# Designing a minibinder for nucleoside 2-deoxyribosyltransferase

The target is nucleoside 2-deoxyribosyltransferase from Pseudonocardiaceae.

Target sequence: MIYGPMYYEAPTPYIPLPGHPPRIFLAGGITGVQRWHDHAVDVIEDADLDVVILNPNREQFPIGDPAAGPEQVAWEQMMLHLPNTLTLMWFPESDPAVTVQPIAMYELGQAHGENRELVVGADPGYPRSADVTMLTRLSDARTGRRTTIHTALDPLLDEAITWLSARQEVHA

Starting binder: QYSPEEARVLLFAQMFRFVIAVESGDPRAAVRAFQDFKEVFERTPDDDYDRKLFDYFREKYREWLRQQ

Predicted starting complex, target first:
């Protein structure tokens, strides 16, 4: 590859056209969990693929801007629904008194219901990790898919890179 | 007039409609999505970020037109 992946962080939108490279959306816990998105970006960029990375975990959230929250939701929903886009869904461990990562769980339900391209994992320390497993198994039964459910981020990223790499061969 | 949050959501909604229309092979819907974006943008108070959004979307729209 003679150039690295493209990177878009909320709220900067990406508008794909025919022939644009595949996308990966880094779905999963943000608030109240350990930061994982920076590591994921680093791993994907090191793979040197022609890919657009969509990161909802913004470096700075403008406190006091009434448009910022609705803008974030609009950005996330638009990016998640772009064509030729892989949803990487990761549930890091969390304390249920702090968060059960409800937006990530909602987005998992969207991905299942819409039969979107999905790679999924949950840390065993995520309070609802058993629900992720059960709901994914039921979705697979309905759709005929065979989803590997990862328990660590790095194997999940490896599967994502395999998916993205297969799309690179078409461009060549 | 829209509140700032309503305006931003409506601007994103038109970009989203454009992407869907292009994916569906519906050029009339794609044109309408861009026209609707312009209408919302022109009825929103001046804002540097909204202007950057408009410039970006207009460039993608022009690129798409060249492919038609």

Every structure and binding effect here, however believable, is computed rather than measured.

## The edge around target L17 and P83

Problem: Can E23I, in the binder's first helix, out-bind the starting design, our initial reference?

Solution: No, it is predicted to fall far short. Isoleucine rests against target P83 just as glutamate does, while binder W64 loses target L17. Extra hydrophobicity buys no new partner, though the contacts hardly explain so large a drop.

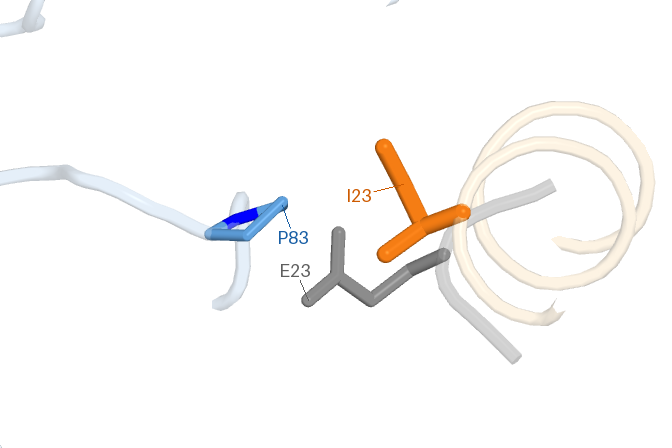
E23I beside target P83, with the old side chain in gray, the new one in orange and the target in blue. Each close-up shows one of several predicted models, with close polar atoms joined by dashes; the text follows the consensus of the predictions, so the two can differ.

Problem: Is E23Y likely to improve, impair or maintain binding?

Solution: It likely improves it. Glutamate reaches only target P83, whereas tyrosine also lies against P16, L17 and P18 and hydrogen-bonds to the L17 backbone. A long aromatic side chain with a polar tip seems well suited to bridging these two target loops. The E23Y variant becomes the reference.

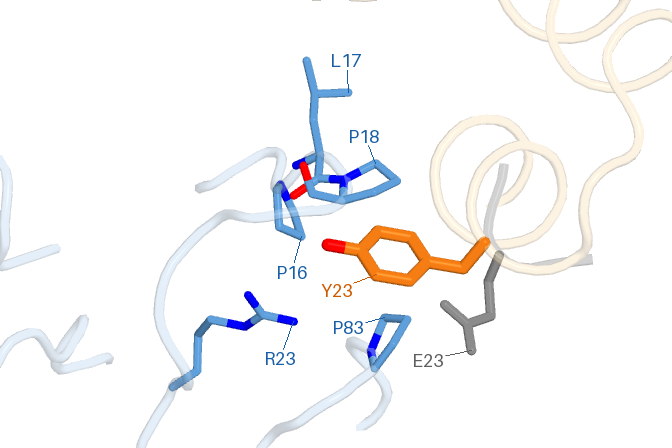
E23Y with target P16, L17, P18 and P83.

Problem: Does E63F, in the binder's third helix, reduce affinity?

Solution: Yes, predicted affinity decreases. The ring meets target L17, which glutamate already touches, and a hydrogen bond between binder Y49 and target E71 disappears. The larger nonpolar surface finds nothing new to cover, so E63 stays.

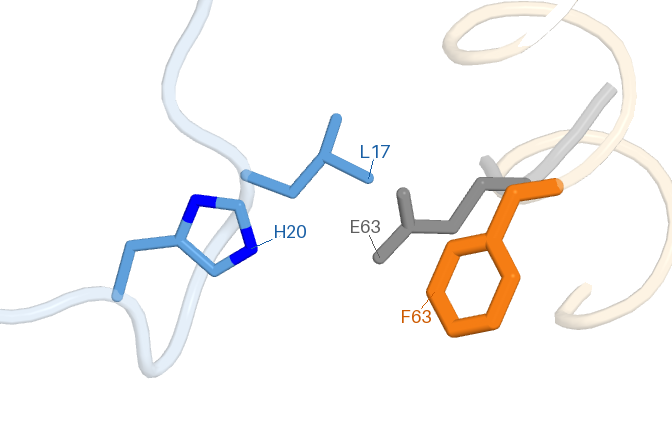
E63F near target L17 and H20.

## The central patch and its flanks

Problem: Does M15F, midway along the binder's first helix, improve the fit?

Solution: No, modelled binding becomes much worse. Methionine spans target P13, I15 and M78, but phenylalanine misses M78. Binder F12 and V19 pick up contacts, while Y49 loses target E71 and Y56 loses its packing on P13. A rigid ring probably cannot follow this surface as a flexible chain does.

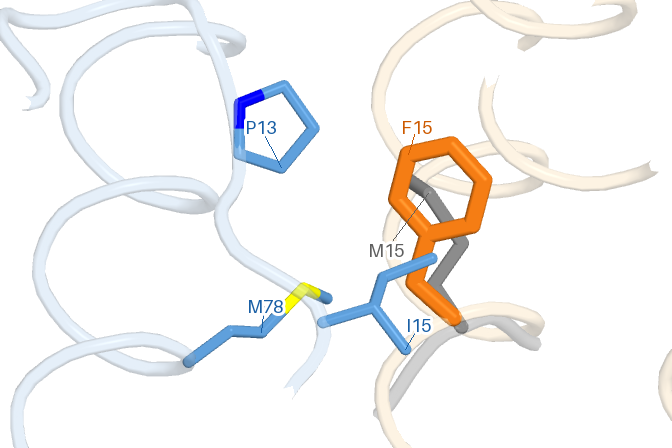
M15F among target P13, I15 and M78.

Problem: Can R8Y+K60Y, one mutation each in the first and third helices, beat the reference?

Solution: No, the prediction puts it far behind. Binder R8 forms salt bridges with target D65 and E71 and touches A67; tyrosine retains only packing on E71. Position 60 meets target I15 either way, and binder E5, V9 and Y49 each lose a contact. Leaving the acidic pair without a positive partner may be costly, but the two mutations cannot be judged separately.

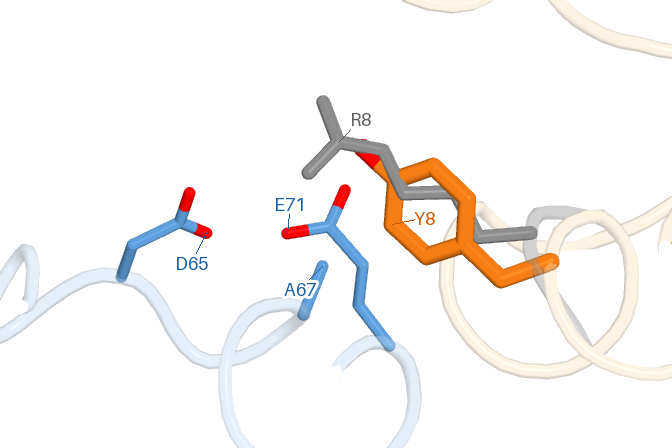
R8Y with target D65, A67 and E71.

Problem: What should we expect from Q67I, near the binder's C-terminus?

Solution: Binding likely holds steady, and the reference stands. Glutamine only grazes target L17, and isoleucine has no lasting contact. The hydrogen bond from binder Y49 to target E71 vanishes here too, suggesting that its loss alone does not explain the earlier declines.

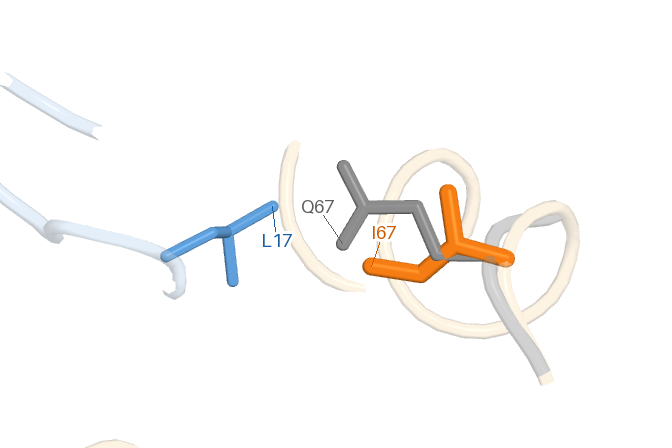
Q67I near target L17.

Problem: Does F12Y+Y23D, both in the first helix, weaken binding?

Solution: Yes, computed affinity falls. Binder Y12 keeps phenylalanine's contacts with target P13, A74 and W75, adding E71 and a hydrogen bond to the P11 backbone. Binder D23, however, holds only P83, giving up P16, L17 and P18, and W64 also loses L17. Undoing the tyrosine bridge is the likelier cause, although F12Y is never tested alone.

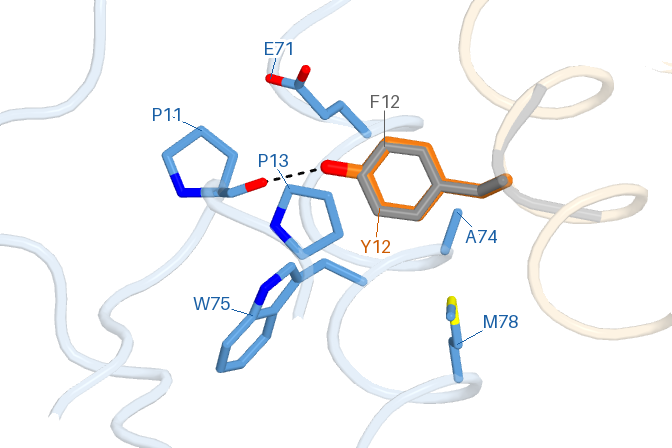
F12Y among target P11, P13, E71, A74 and W75.

Problem: Does Y56Q+K60D make the third helix a better match for the target?

Solution: No, binding is predicted to worsen. Binder Y56 lies against target P13 and I15 and hydrogen-bonds to both backbones, while glutamine makes no stable contact. Position 60 still touches I15, but with a shorter side chain of opposite charge. Either change could be responsible.

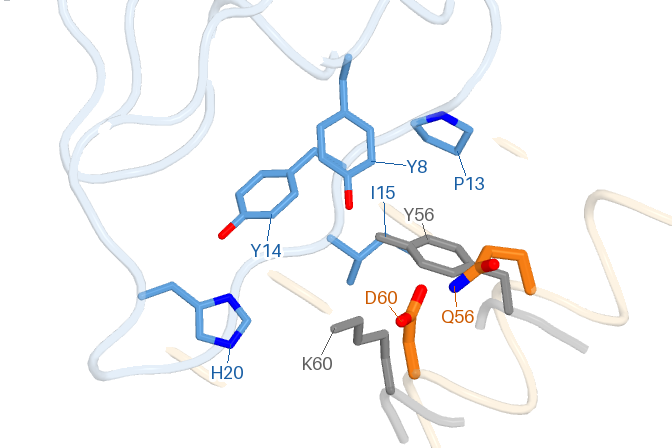
Y56Q+K60D along target P13, Y14 and I15.

## Along the target's P66–H81 stretch

Problem: Can E5T, near the binder's N-terminus, outperform the reference?

Solution: No, the prediction is a tie, so E5 stays. Glutamate sits against target P66, A67 and P70. Threonine keeps P70 and hydrogen-bonds to the P66 backbone, apparently an even trade of packing for a polar contact.

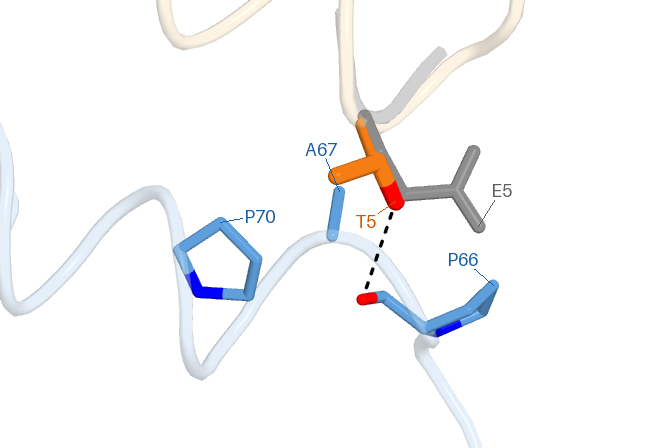
E5T beside target P66, A67 and P70.

Problem: Will F16Y, in the first helix, raise, lower or preserve affinity?

Solution: It likely preserves it. Both rings rest on target M78 and H81, and the added hydroxyl finds no hydrogen-bond partner on the target. The reference is unchanged.

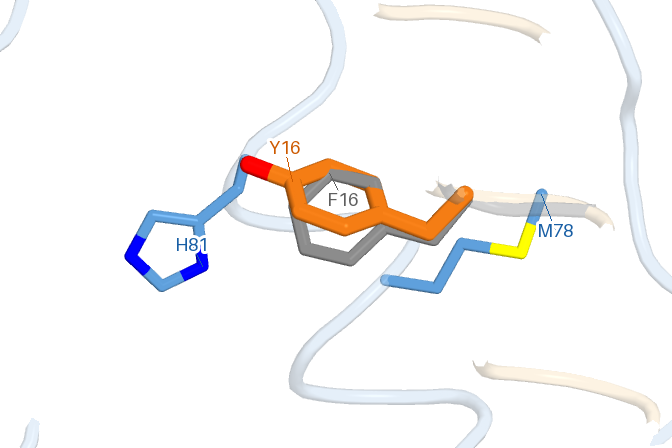
F16Y against target M78 and H81.

## Target I15 and the neighboring helix

Problem: Does F57Y, in the third helix, cost affinity?

Solution: Yes, modelled affinity drops. Either ring touches target I15, and binder F12 even gains E71. The contacts leave the decline unexplained, though a hydroxyl could be unwelcome in nonpolar surroundings.

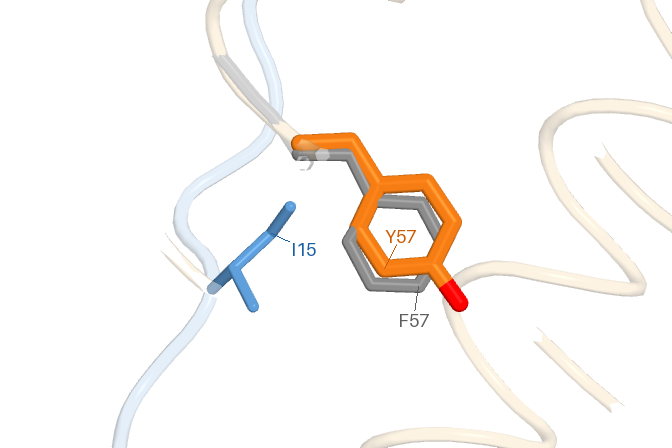
F57Y next to target I15.

Problem: Does F16L improve complementarity?

Solution: Yes, predicted binding improves. Leucine keeps both of phenylalanine's partners, target M78 and H81, and binder V19 now reaches target I15. Since the two aromatic residues perform alike here, the smaller aliphatic side chain may let the helix settle more snugly. F16L joins E23Y in the reference.

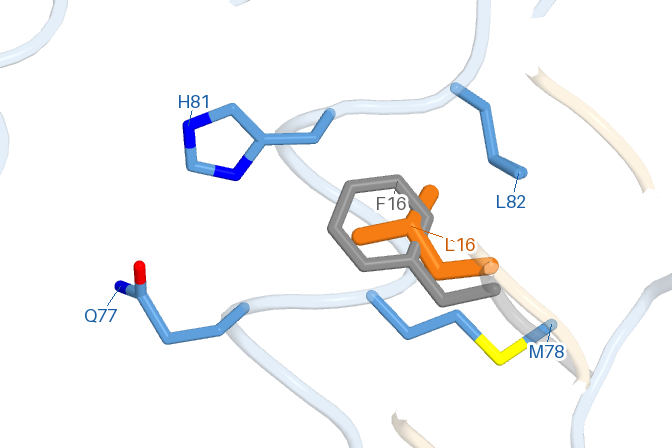
F16L among target Q77, M78, H81 and L82.

Problem: Can V19F+E63M, in the first and third helices, bind more tightly than this reference?

Solution: No, it is expected to bind far less well, and it docks differently. Binder V19 nestles among target I15, P16, L82 and P83, whereas F19 ends up at P70, E71 and A74. Position 63 loses target L17. The ring may be too large for valine's niche, but this pair does not isolate its effect.

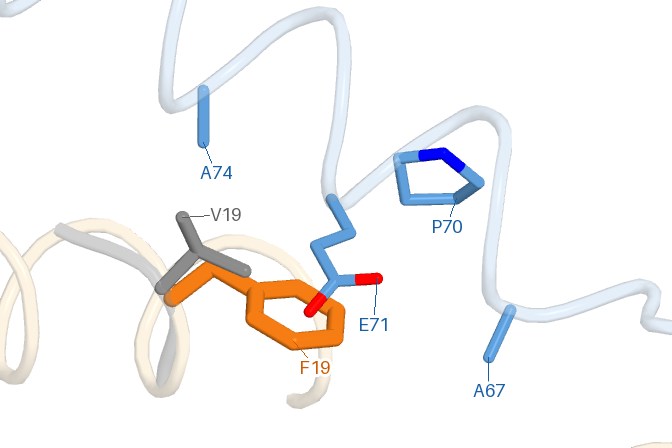
V19F near target P70, E71 and A74, with the old binder laid onto the new pose.

Problem: Is F18K, in the first helix, likely to help, hurt or make no difference?

Solution: It likely hurts a great deal. Binder F18 covers target I15 and L17, and with lysine there is no reliably predicted binding arrangement. A charged side chain is presumably a poor substitute against these two hydrophobic residues.

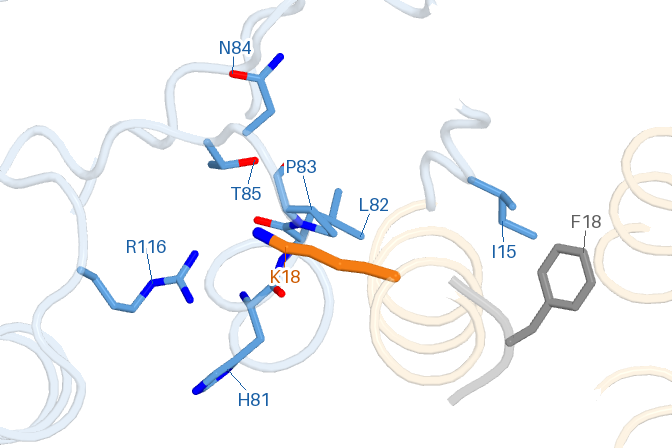
F18K laid onto the earlier design's pose, near target I15, H81, L82 and P83.

## Around target P13 and P70

Problem: Does E5Q+Y56E lower affinity?

Solution: No, predicted affinity seems steady, and neither mutation is kept. Position 5 retains target P70 but loses A67. Position 56 gives up P13 and I15, including a backbone hydrogen bond, and binder V19 loses I15. Meanwhile, binder Y49 gains target P11 and K60 gains L17, perhaps compensating. Y56 thus looks replaceable in this setting, which cautions against blaming it alone for the Y56Q+K60D result.

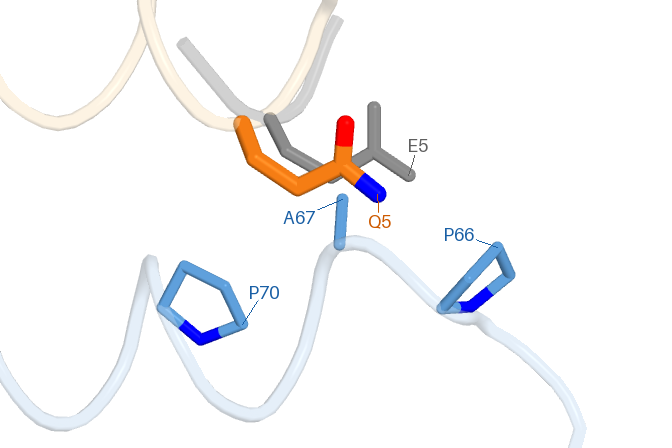
E5Q near target P66, A67 and P70.

Problem: Does M15V fit the target better?

Solution: No, computed binding worsens. Valine keeps target I15 and M78 but lacks methionine's contact with P13. Binder F18 and V19 both lose target I15, although Y49 gains P11. The short, branched side chain seems unable to span the patch.

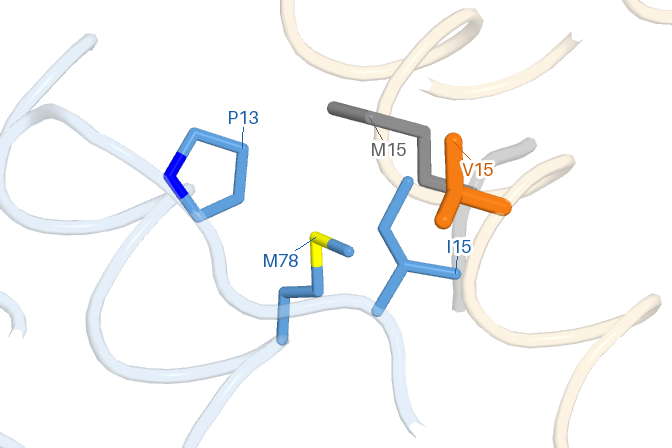
M15V with target P13, I15 and M78.

Problem: Can M15G out-bind the reference?

Solution: No, it is predicted to fall short. Of methionine's three partners, glycine merely brushes target M78, and binder Y56 loses P13. Glycine also tends to destabilize helices. All three replacements at position 15 miss part of the patch, suggesting that methionine's reach and flexibility both matter.

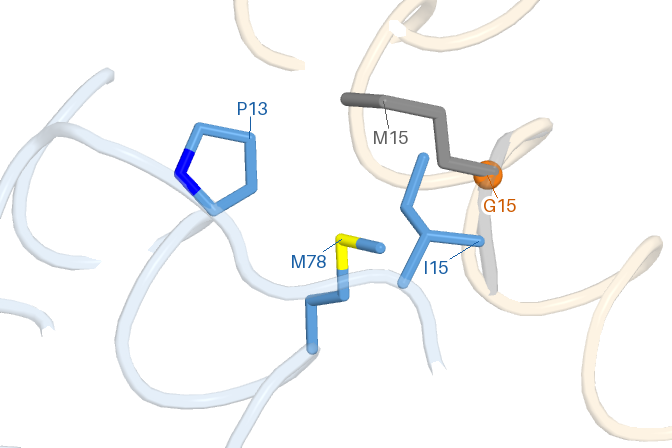
M15G facing target P13, I15 and M78.

Problem: How is R8I+Y49R, in the first and third helices, likely to affect binding?

Solution: It likely improves it. Binder I8 gives up arginine's salt bridge to target E71 and packs against P70 and E71. Binder R49 trades tyrosine's packing on E71 and hydrogen bond to the P11 backbone for salt bridges with both D65 and E71. The positive charge effectively changes helices, so unlike in R8Y+K60Y, the acidic pair still has a partner. Credit belongs to the two mutations together, and both are kept.

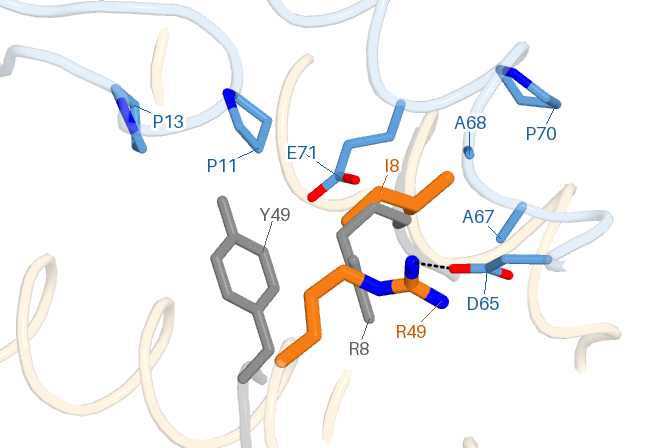
R8I+Y49R with target P11, D65, P70 and E71.

## The whole interface

The best design carries R8I+F16L+E23Y+Y49R. It is predicted to bind far better than the starting design, with a confidently modelled interface.

Final binder: QYSPEEAIVLLFAQMLRFVIAVYSGDPRAAVRAFQDFKEVFERTPDDDRDRKLFDYFREKYREWLRQQ

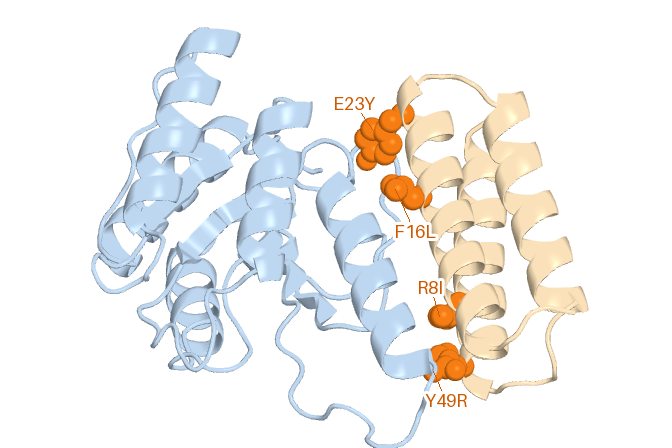
The final complex, with the target in pale blue, the binder in pale orange and side chains that differ from the start as orange spheres.

The predictions favor a largely nonpolar first helix with carefully sized side chains. Binder F12 covers target P13, A74, W75 and M78, and flexible M15 spans P13, I15 and M78. Leucine suits binder position 16 better than either ring tried, F18 covers target I15 and L17, and compact V19 fits between two target loops. From the third helix, F57 and the apparently more replaceable Y56 add packing on target I15.

At one edge, the models prefer tyrosine at binder position 23, bridging target P16–P18 and P83 with a backbone hydrogen bond. At the other, they favor a positive charge facing target D65 and E71, best supplied in these trials by binder R49 alongside nonpolar I8. Binder positions 5 and 67 tolerate the substitutions tried without benefit.

The predictions argue against lysine at binder position 18, a ring or short side chain at 15, isoleucine at 23, tyrosine at 57 and phenylalanine at 63. Paired mutations also warn, less conclusively, against bulk at 19 and against leaving the target's acidic pair without a positive partner.